Fitting a nanobody to the strand and helices of a RelE/ParE protein

An exposed strand beside a pair of helices poses two chemical problems at once. The strand's backbone offers hydrogen bonds that depend on precise geometry, while the side chains around it form an uneven mix of greasy and polar surface. This was the site facing a nanobody on a RelE/ParE family plasmid stabilization system protein from Bacillota.

Target sequence: MISYEIIITPRAAADFTELHDYIAGVLCSPETAFAYINALQTELNTLSQMPERIRPIESEPWHSKSIRRILIKNFYAYYLISKDDCCVYVVSIIYSKRDQLKQLETIKSTLPK

Starting nanobody: EVQLVESGGGLVQPGGSLRLSCAASGFTFSFFAMYWVRQAPGKGLEWVATISYDGSNKYYVDSVKGRFTISRDNAKKSLYLQMNSLRAEDTAVYYCARGMSINPPPSYRRGKFLYRGQGTLVTVSS

Modelled complex:
């Protein structure tokens, strides 16, 4: 069974920092923020195995780019798979109740390929 | 802004020990694998050690196996390198570095450090 390396792009890294700061600051609970981020990280690490089990997003232009997403708690983690590199690239983390298409447009120019 | 600040370097005799520290800020430290790399005078950058995001996997260049131990404290956002049985060949500026991977391969093969600190000098001489 192939194990994939999980790569966090600069955009996704910024998204994680914003999420942590939001939870820690707005909810006044650094412990809750830490626990939440750890849970997201644990779920993302599962993408090291069979990341293709989740189908690409059906809408264009994301489908043609083979962008996939996984729901983790209240967030979608958007990723793509490079079989040649044996890597999964996490390209963004977006709160599930936001306009996904609008948010994805802000990262369209930063996507690989 | 990502900041990595190394400390703990100094002058030590062969066979001695030093403990390097790296304080991280500006990113979610517990999310990323971390690295120690070094640069001897007049030489290129050499990978020394890697530690996975949760500390469960640790990898070392052959020349330091059994002598160096990488560790991390995610609550303190800190990375460490315990260096024992130091040799003259270990003389270098040591850098703490953040890669882009949660679960990196056993050796540093990507060459895509986005961030490293200014380094801390370790001198091993009589």
């Amino acid at each position: 069974m192939i194990s994939y390396e999980i790569i966090i792009t600069p955009r996704a890294a910024a998204d994680f920092t914003e999420l942590h700061d939001y939870i820690a600051g707005v909810l006044c609970s650094p412990e809750t923020a830490f626990a939440y981020i750890n849970a997201l990280q644990t779920e993302l690490n599962t993408l090291s195995q069979m990341p293709e089990r989740i189908r690409p997003i059906e809408s264009e232009p994301w489908h043609s780019k083979s962008i996939r997403r996984i729901l983790i708690k209240n967030f979608y983690a958007y990723y793509l798979i490079s079989k040649d590199d044996c890597c999964v690239y996490v390209v963004s983390i977006i709160y599930s109740k936001r306009d996904q298409l609008k948010q994805l447009e802000t990262i369209k120019s930063t996507l690989p390929k | 802004e990502v900041q990595l600040v190394e400390s703990g370097g100094g002058l030590v005799q062969p066979g001695g020990s030093l403990r390097l520290s790296c304080a991280a800020s500006g990113f979610t430290f517990s999310f990323f694998a971390m690295y120690w790399v070094r640069q001897a005078p007049g030489k290129g950058l050499e990978w020394v050690a890697t530690i996975s995001y949760d500390g469960s996997n640790k990898y070392y260049v052959d020349s330091v196996k059994g002598r160096f131990t990488i560790s991390r404290d995610n609550a303190k956002k800190s990375l460490y390198l315990q260096m024992n049985s130091l040799r003259a060949e270990d003389t270098a500026v040591y850098y703490c570095a953040r890669g882009m991977s949660i679960n990196p391969p056993p050796s540093y093969r990507r060459g895509k450090f986005l961030y490293r600190g200014q380094g801390t000098l370790v001198t091993v001489s009589s």

Residues are numbered sequentially along each chain, without an antibody numbering scheme. Every structure and outcome here came from computer prediction, with nothing measured in an assay.

In the starting model, the nanobody's CDR3 loop lay along the target strand running from E5 to T9, while CDR1 and CDR2 met the helices bearing target F16, I37 and Q41. Each step below made one nanobody mutation and compared it with the reference, meaning the best design up to that point.

Step 1 made S101Y in CDR3, and computed binding went down. The serine had hydrogen-bonded to target E5 and to the backbone of target I6. With tyrosine, the nanobody could not be placed reliably, perhaps because a large ring cannot reproduce such short-range polar contacts. The starting design remained the reference.

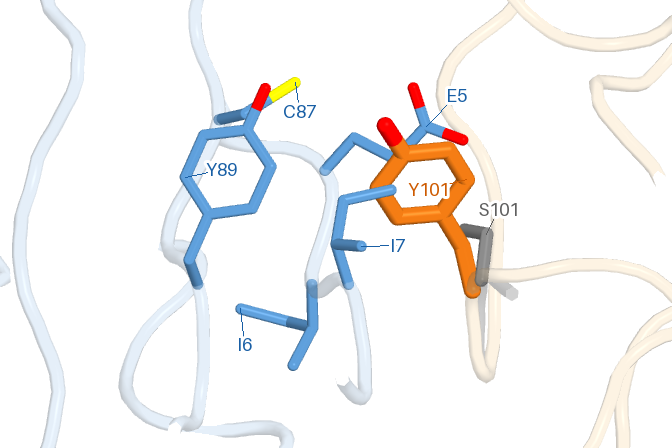
S101Y overlaid on the earlier pose, with the old side chain in gray, the new one in orange and target residues, including E5, I6 and I7, in blue. Only one of the repeated predictions is pictured each time, with dashes for its possible hydrogen bonds; only those that persist from model to model count as bonds in the text.

Step 2, T28V in CDR1, gave a predicted gain. Threonine had only grazed target F16, T17, H20 and I37, whereas valine settled against T17 and H20. The two side chains have nearly the same shape, so trading a hydroxyl for a methyl probably suited this partly nonpolar helical surface. T28V was carried forward.

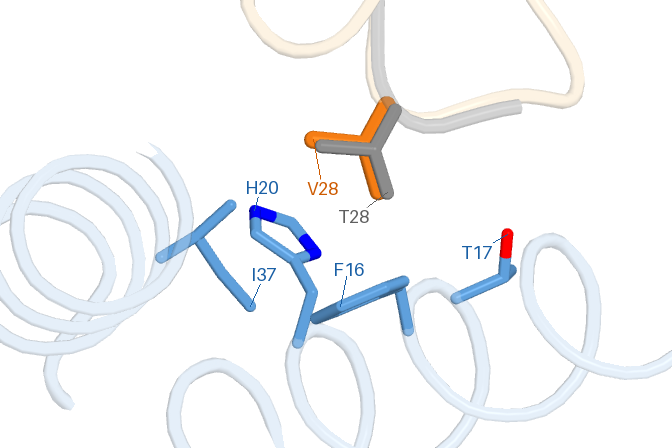
T28V beside target F16, T17, H20 and I37.

Step 3 introduced P104Y in CDR3, and predicted affinity was lower. The proline had made only glancing contact with target E5, and the variant had no dependable pose. Contacts do not explain the loss, though proline's rigid ring may help shape the loop.

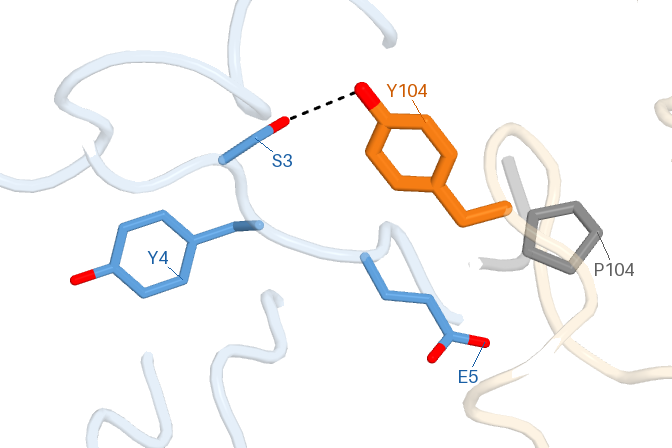
P104Y near target S3, Y4 and E5.

In step 4, S101A was predicted to weaken binding. Alanine still rested against target E5 but lacked the hydroxyl that had hydrogen-bonded to it. Since alanine adds no bulk, this suggests that the bond itself mattered, and serine stayed.

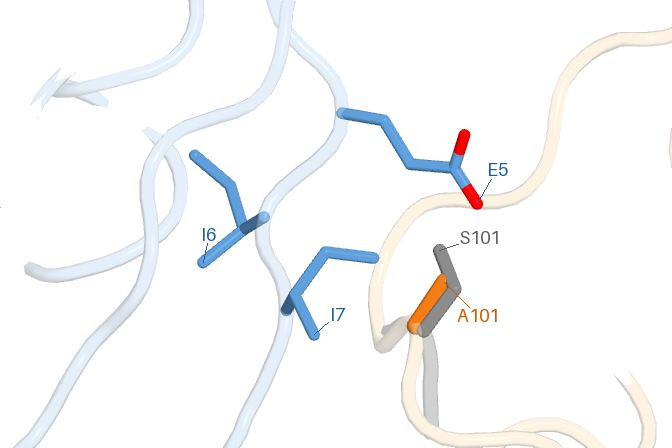
S101A alongside target E5, I6 and I7.

Step 5 made F31K in CDR1, and computed binding fell sharply. Phenylalanine had nestled among target I8, F16, I37 and Q41, with its backbone hydrogen-bonded to Q41. The lysine variant yielded no trustworthy arrangement. Putting a charge into this largely hydrophobic patch would probably cost it water contacts with little in return.

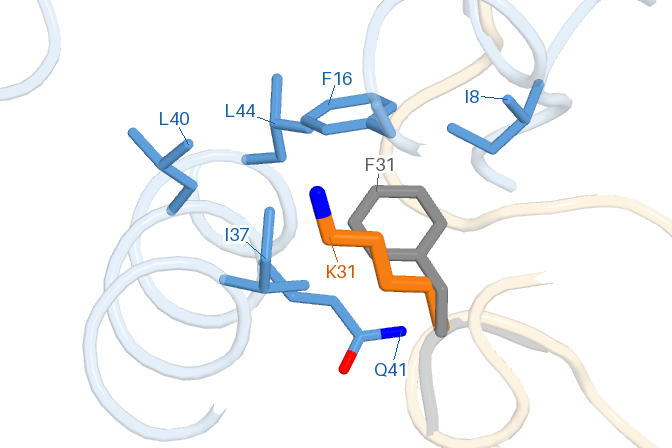
F31K overlaid on the earlier pose, among target I8, F16, I37 and Q41.

Step 6, S101M, brought a large predicted loss. Serine's hydrogen bond to target E5 is one that methionine cannot donate, and the modelled complex became uncertain. Together with tyrosine and alanine, this pointed to a position that needs both small size and a hydroxyl.

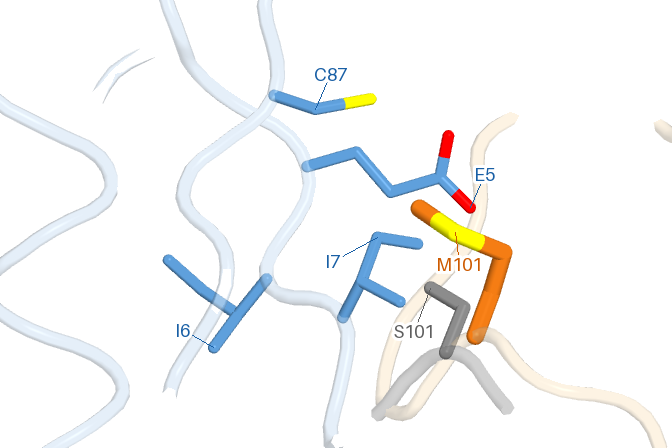
S101M overlaid on the earlier pose, with target E5, I6, I7 and C87.

Step 7 made I102M in CDR3, and predicted affinity was much higher. Both residues formed a backbone-to-backbone hydrogen bond with target I6 and lay against I6 and I8, but methionine contacted target Q41 where isoleucine had met N45. Its flexible, unbranched chain plausibly fitted better between strand and helix.

CDR1 adjusted too. Nanobody V28 exchanged target H20 for F16 and I37, nanobody S30 gained a hydrogen bond to target Q41, and nanobody F31 lost its contact with target I8 and its backbone bond to Q41. The benefit may therefore have been spread across the interface. The design with T28V+I102M became the reference.

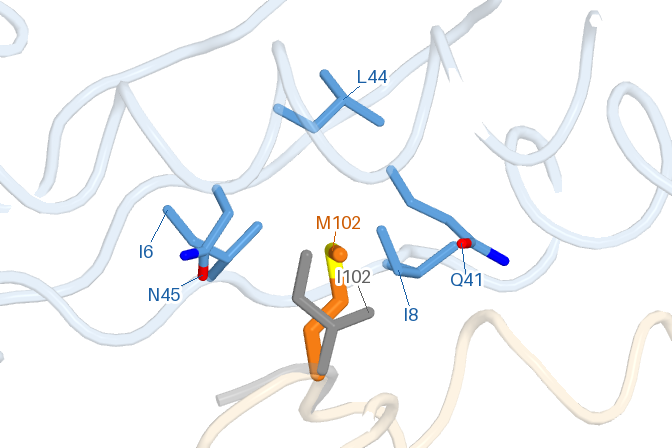
I102M among target I6, I8, Q41, L44 and N45.

Step 8, Y53F in CDR2, left computed binding about the same. Either ring leaned on target Q41 and N45, suggesting that the tyrosine hydroxyl added little. Elsewhere, nanobody M100 lost touch with target P10. The reference kept its tyrosine.

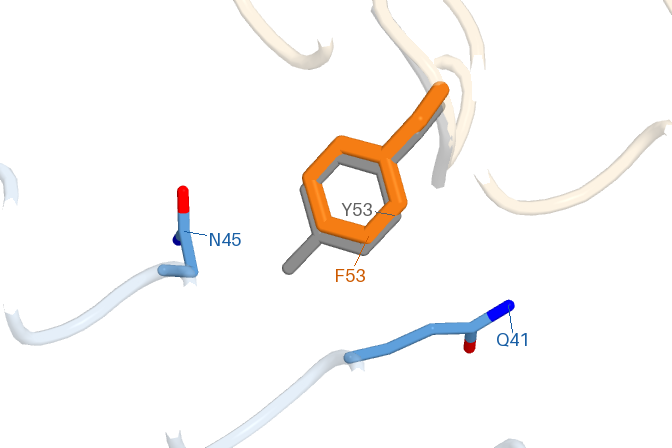
Y53F next to target Q41 and N45.

With M102Y in step 9, predicted affinity was far lower. Methionine had fitted against target I6, I8 and Q41 while its backbone paired with the strand, but tyrosine gave no reliable pose. A rigid ring may be too broad for that space.

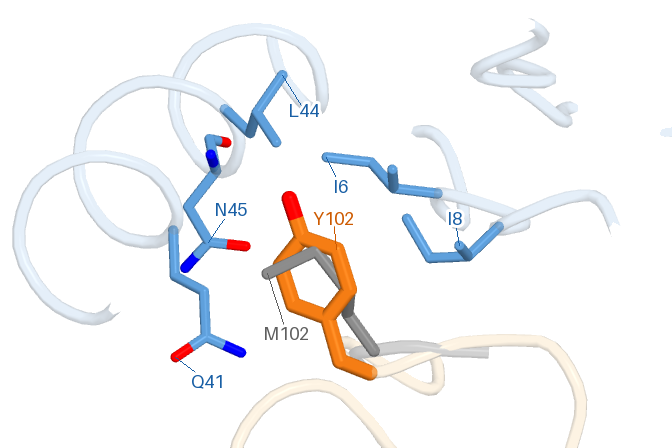
M102Y with target I6, I8, Q41, L44 and N45.

Step 10 tried P104I, and computed binding went down. Proline's faint contact with target E5 gave way to no consistent contact at all, although nanobody M102 picked up target L44 and N45. Two different replacements had now fared worse at a position that hardly met the target, consistent with proline supporting the loop's conformation.

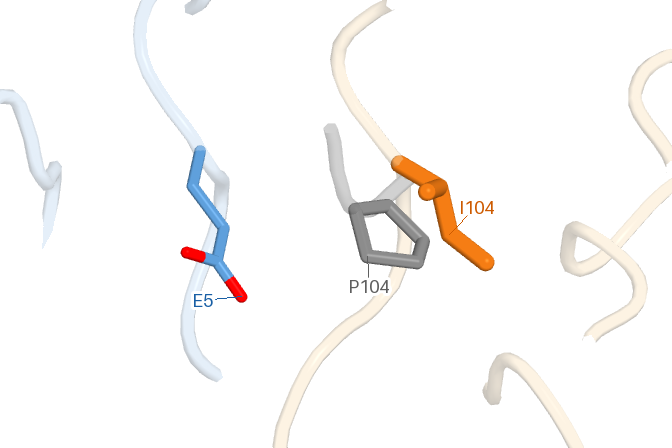
P104I near target E5.

In step 11, M102F was predicted to weaken binding greatly. The ring reached target I6, I8, Q41 and N45, but the backbone hydrogen bond to I6 disappeared. CDR1 contacts also shuffled, including loss of the bond that nanobody S30 had gained to target Q41. Accommodating a ring probably pulled the loop away from the strand, which could also account for the tyrosine result.

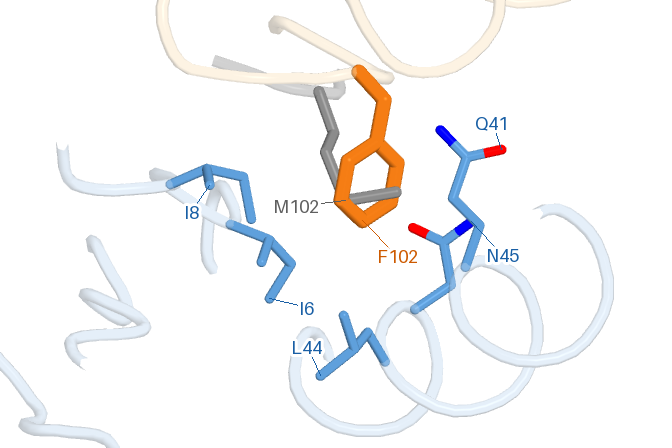
M102F amid target I6, I8, Q41, L44 and N45.

Step 12, F31W, sent computed binding steeply down. Tryptophan kept phenylalanine's contacts with target F16, I37, L40 and Q41 and added I8 and L44. However, nanobody V28 lost target I37, and nanobody S30 lost a hydrogen bond to target Q41. The larger ring seems to have touched more of the target at its neighbours' expense.

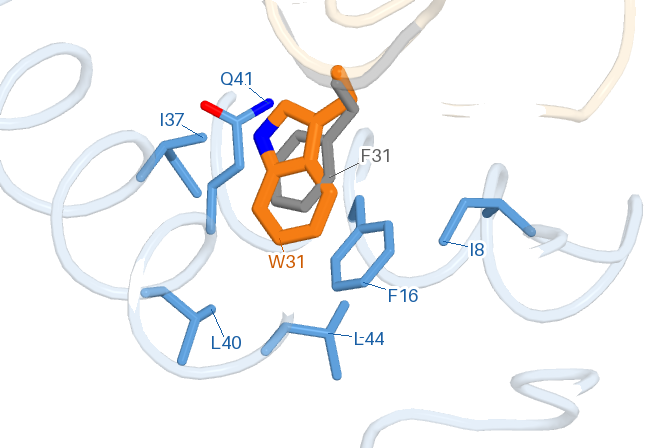
F31W among target I8, F16, I37, L40, Q41 and L44.

Step 13 made F32M in CDR1, with a large predicted loss. Phenylalanine had spanned target I8 on the strand and A13 on the adjoining helix, while methionine held only I8. A flat, rigid ring may be better at bridging the two.

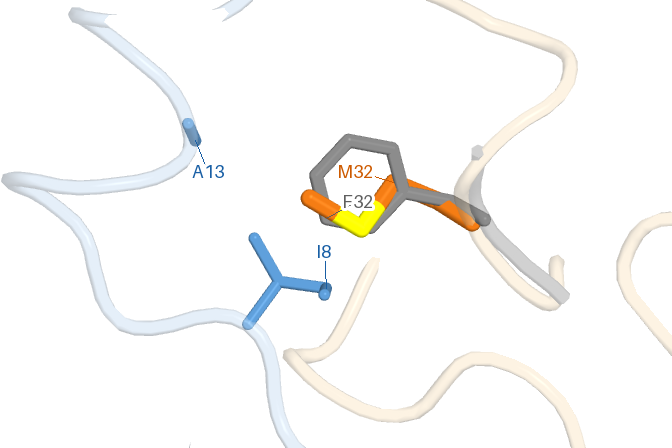
F32M beside target I8 and A13.

In step 14, V28Y lowered predicted affinity. Valine had sat against target F16 and I37. Tyrosine kept I37 but met H20 in place of F16, and nanobody M100 gained a contact with target T9. The ring was perhaps too large to tuck in where valine did.

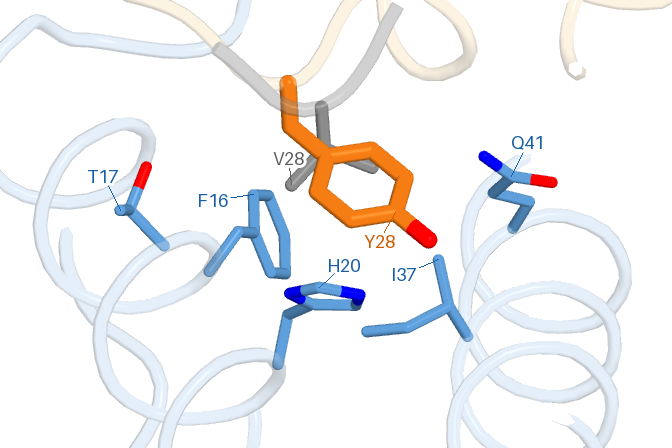
V28Y near target F16, T17, H20 and I37.

Step 15 made F31L, and computed binding went up. Leucine retained target F16 and Q41, gave up I37 and L40, and reached I8. Nanobody V28 also lost target I37, while N74 in the nanobody framework came against target F34. A smaller hydrophobic side chain may have let the nanobody seat more comfortably, without lysine's charge or tryptophan's bulk. F31L joined the reference.

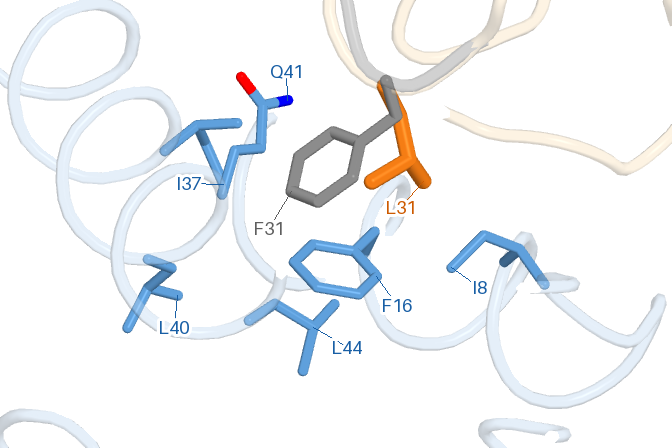
F31L among target I8, F16, I37, L40, Q41 and L44.

Step 16 applied Y53F to this new reference, and predicted affinity was essentially unchanged. Contacts with target Q41 and N45 again survived removal of the hydroxyl, so the ring appeared to do the work. Tyrosine was retained.

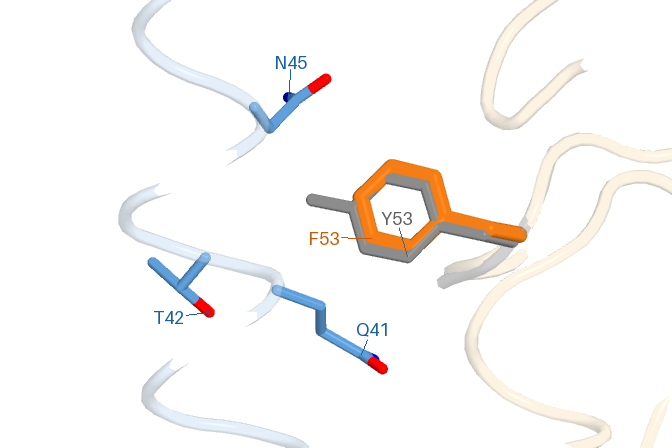
Y53F beside target Q41, T42 and N45.

Step 17, V28K, produced a predicted loss. Valine had been lying against target F16 and T17, whereas lysine merely brushed T17 and H20. A long, charged chain probably favoured the solvent over this surface.

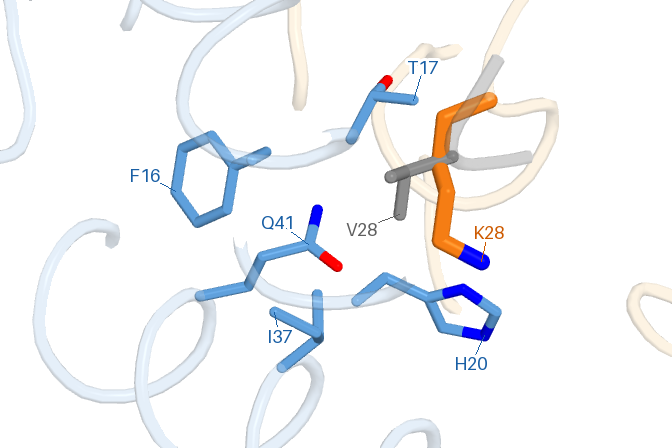
V28K with target F16, T17, H20 and I37.

Step 18 made M100E in CDR3, and computed binding held roughly level. Glutamate preserved both the packing against target I7 and the backbone pairing with target I8. Main-chain bonds are available to either residue, which may explain why a charge was tolerated. The mutation was not carried forward.

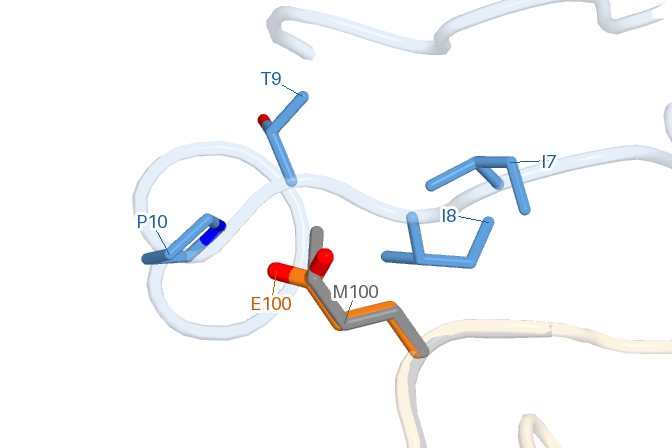
M100E along target I7, I8, T9 and P10.

The best design of the series carried T28V+F31L+I102M. Its predicted affinity was far higher than that of the start, and its interface was modelled with confidence.

Final nanobody: EVQLVESGGGLVQPGGSLRLSCAASGFVFSLFAMYWVRQAPGKGLEWVATISYDGSNKYYVDSVKGRFTISRDNAKKSLYLQMNSLRAEDTAVYYCARGMSMNPPPSYRRGKFLYRGQGTLVTVSS

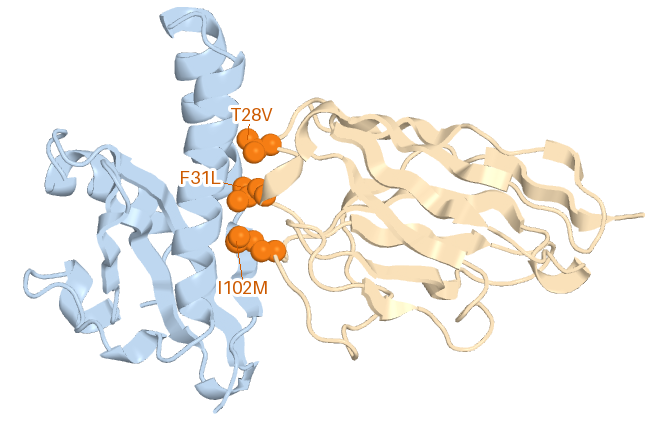
The whole final complex, with the target in pale blue, the nanobody in pale orange and the side chains of T28V+F31L+I102M as orange spheres.

For this target, the predictions favour a binder that pairs its backbone with the strand and fills the adjacent surface with moderately sized hydrophobic side chains. Nanobody positions 100 and 102 supply the backbone bonds to target I8 and I6. Position 100 accepts methionine or glutamate, while 102 does best with flexible methionine and poorly with aromatic rings. Between them, 101 favours a small serine that bonds to target E5, and proline is preferred at 104, probably for loop shape.

On the helical side, the predictions favour compact valine at nanobody position 28, leucine at 31, and phenylalanine at 32 to span target I8 and A13. Nanobody S30 hydrogen-bonds to target Q41, and either tyrosine or phenylalanine serves at 53. The changes to avoid are lysine at 28 or 31, loss of the hydroxyl at 101, and oversized rings at 28, 31 or 102, even when they touch more of the target.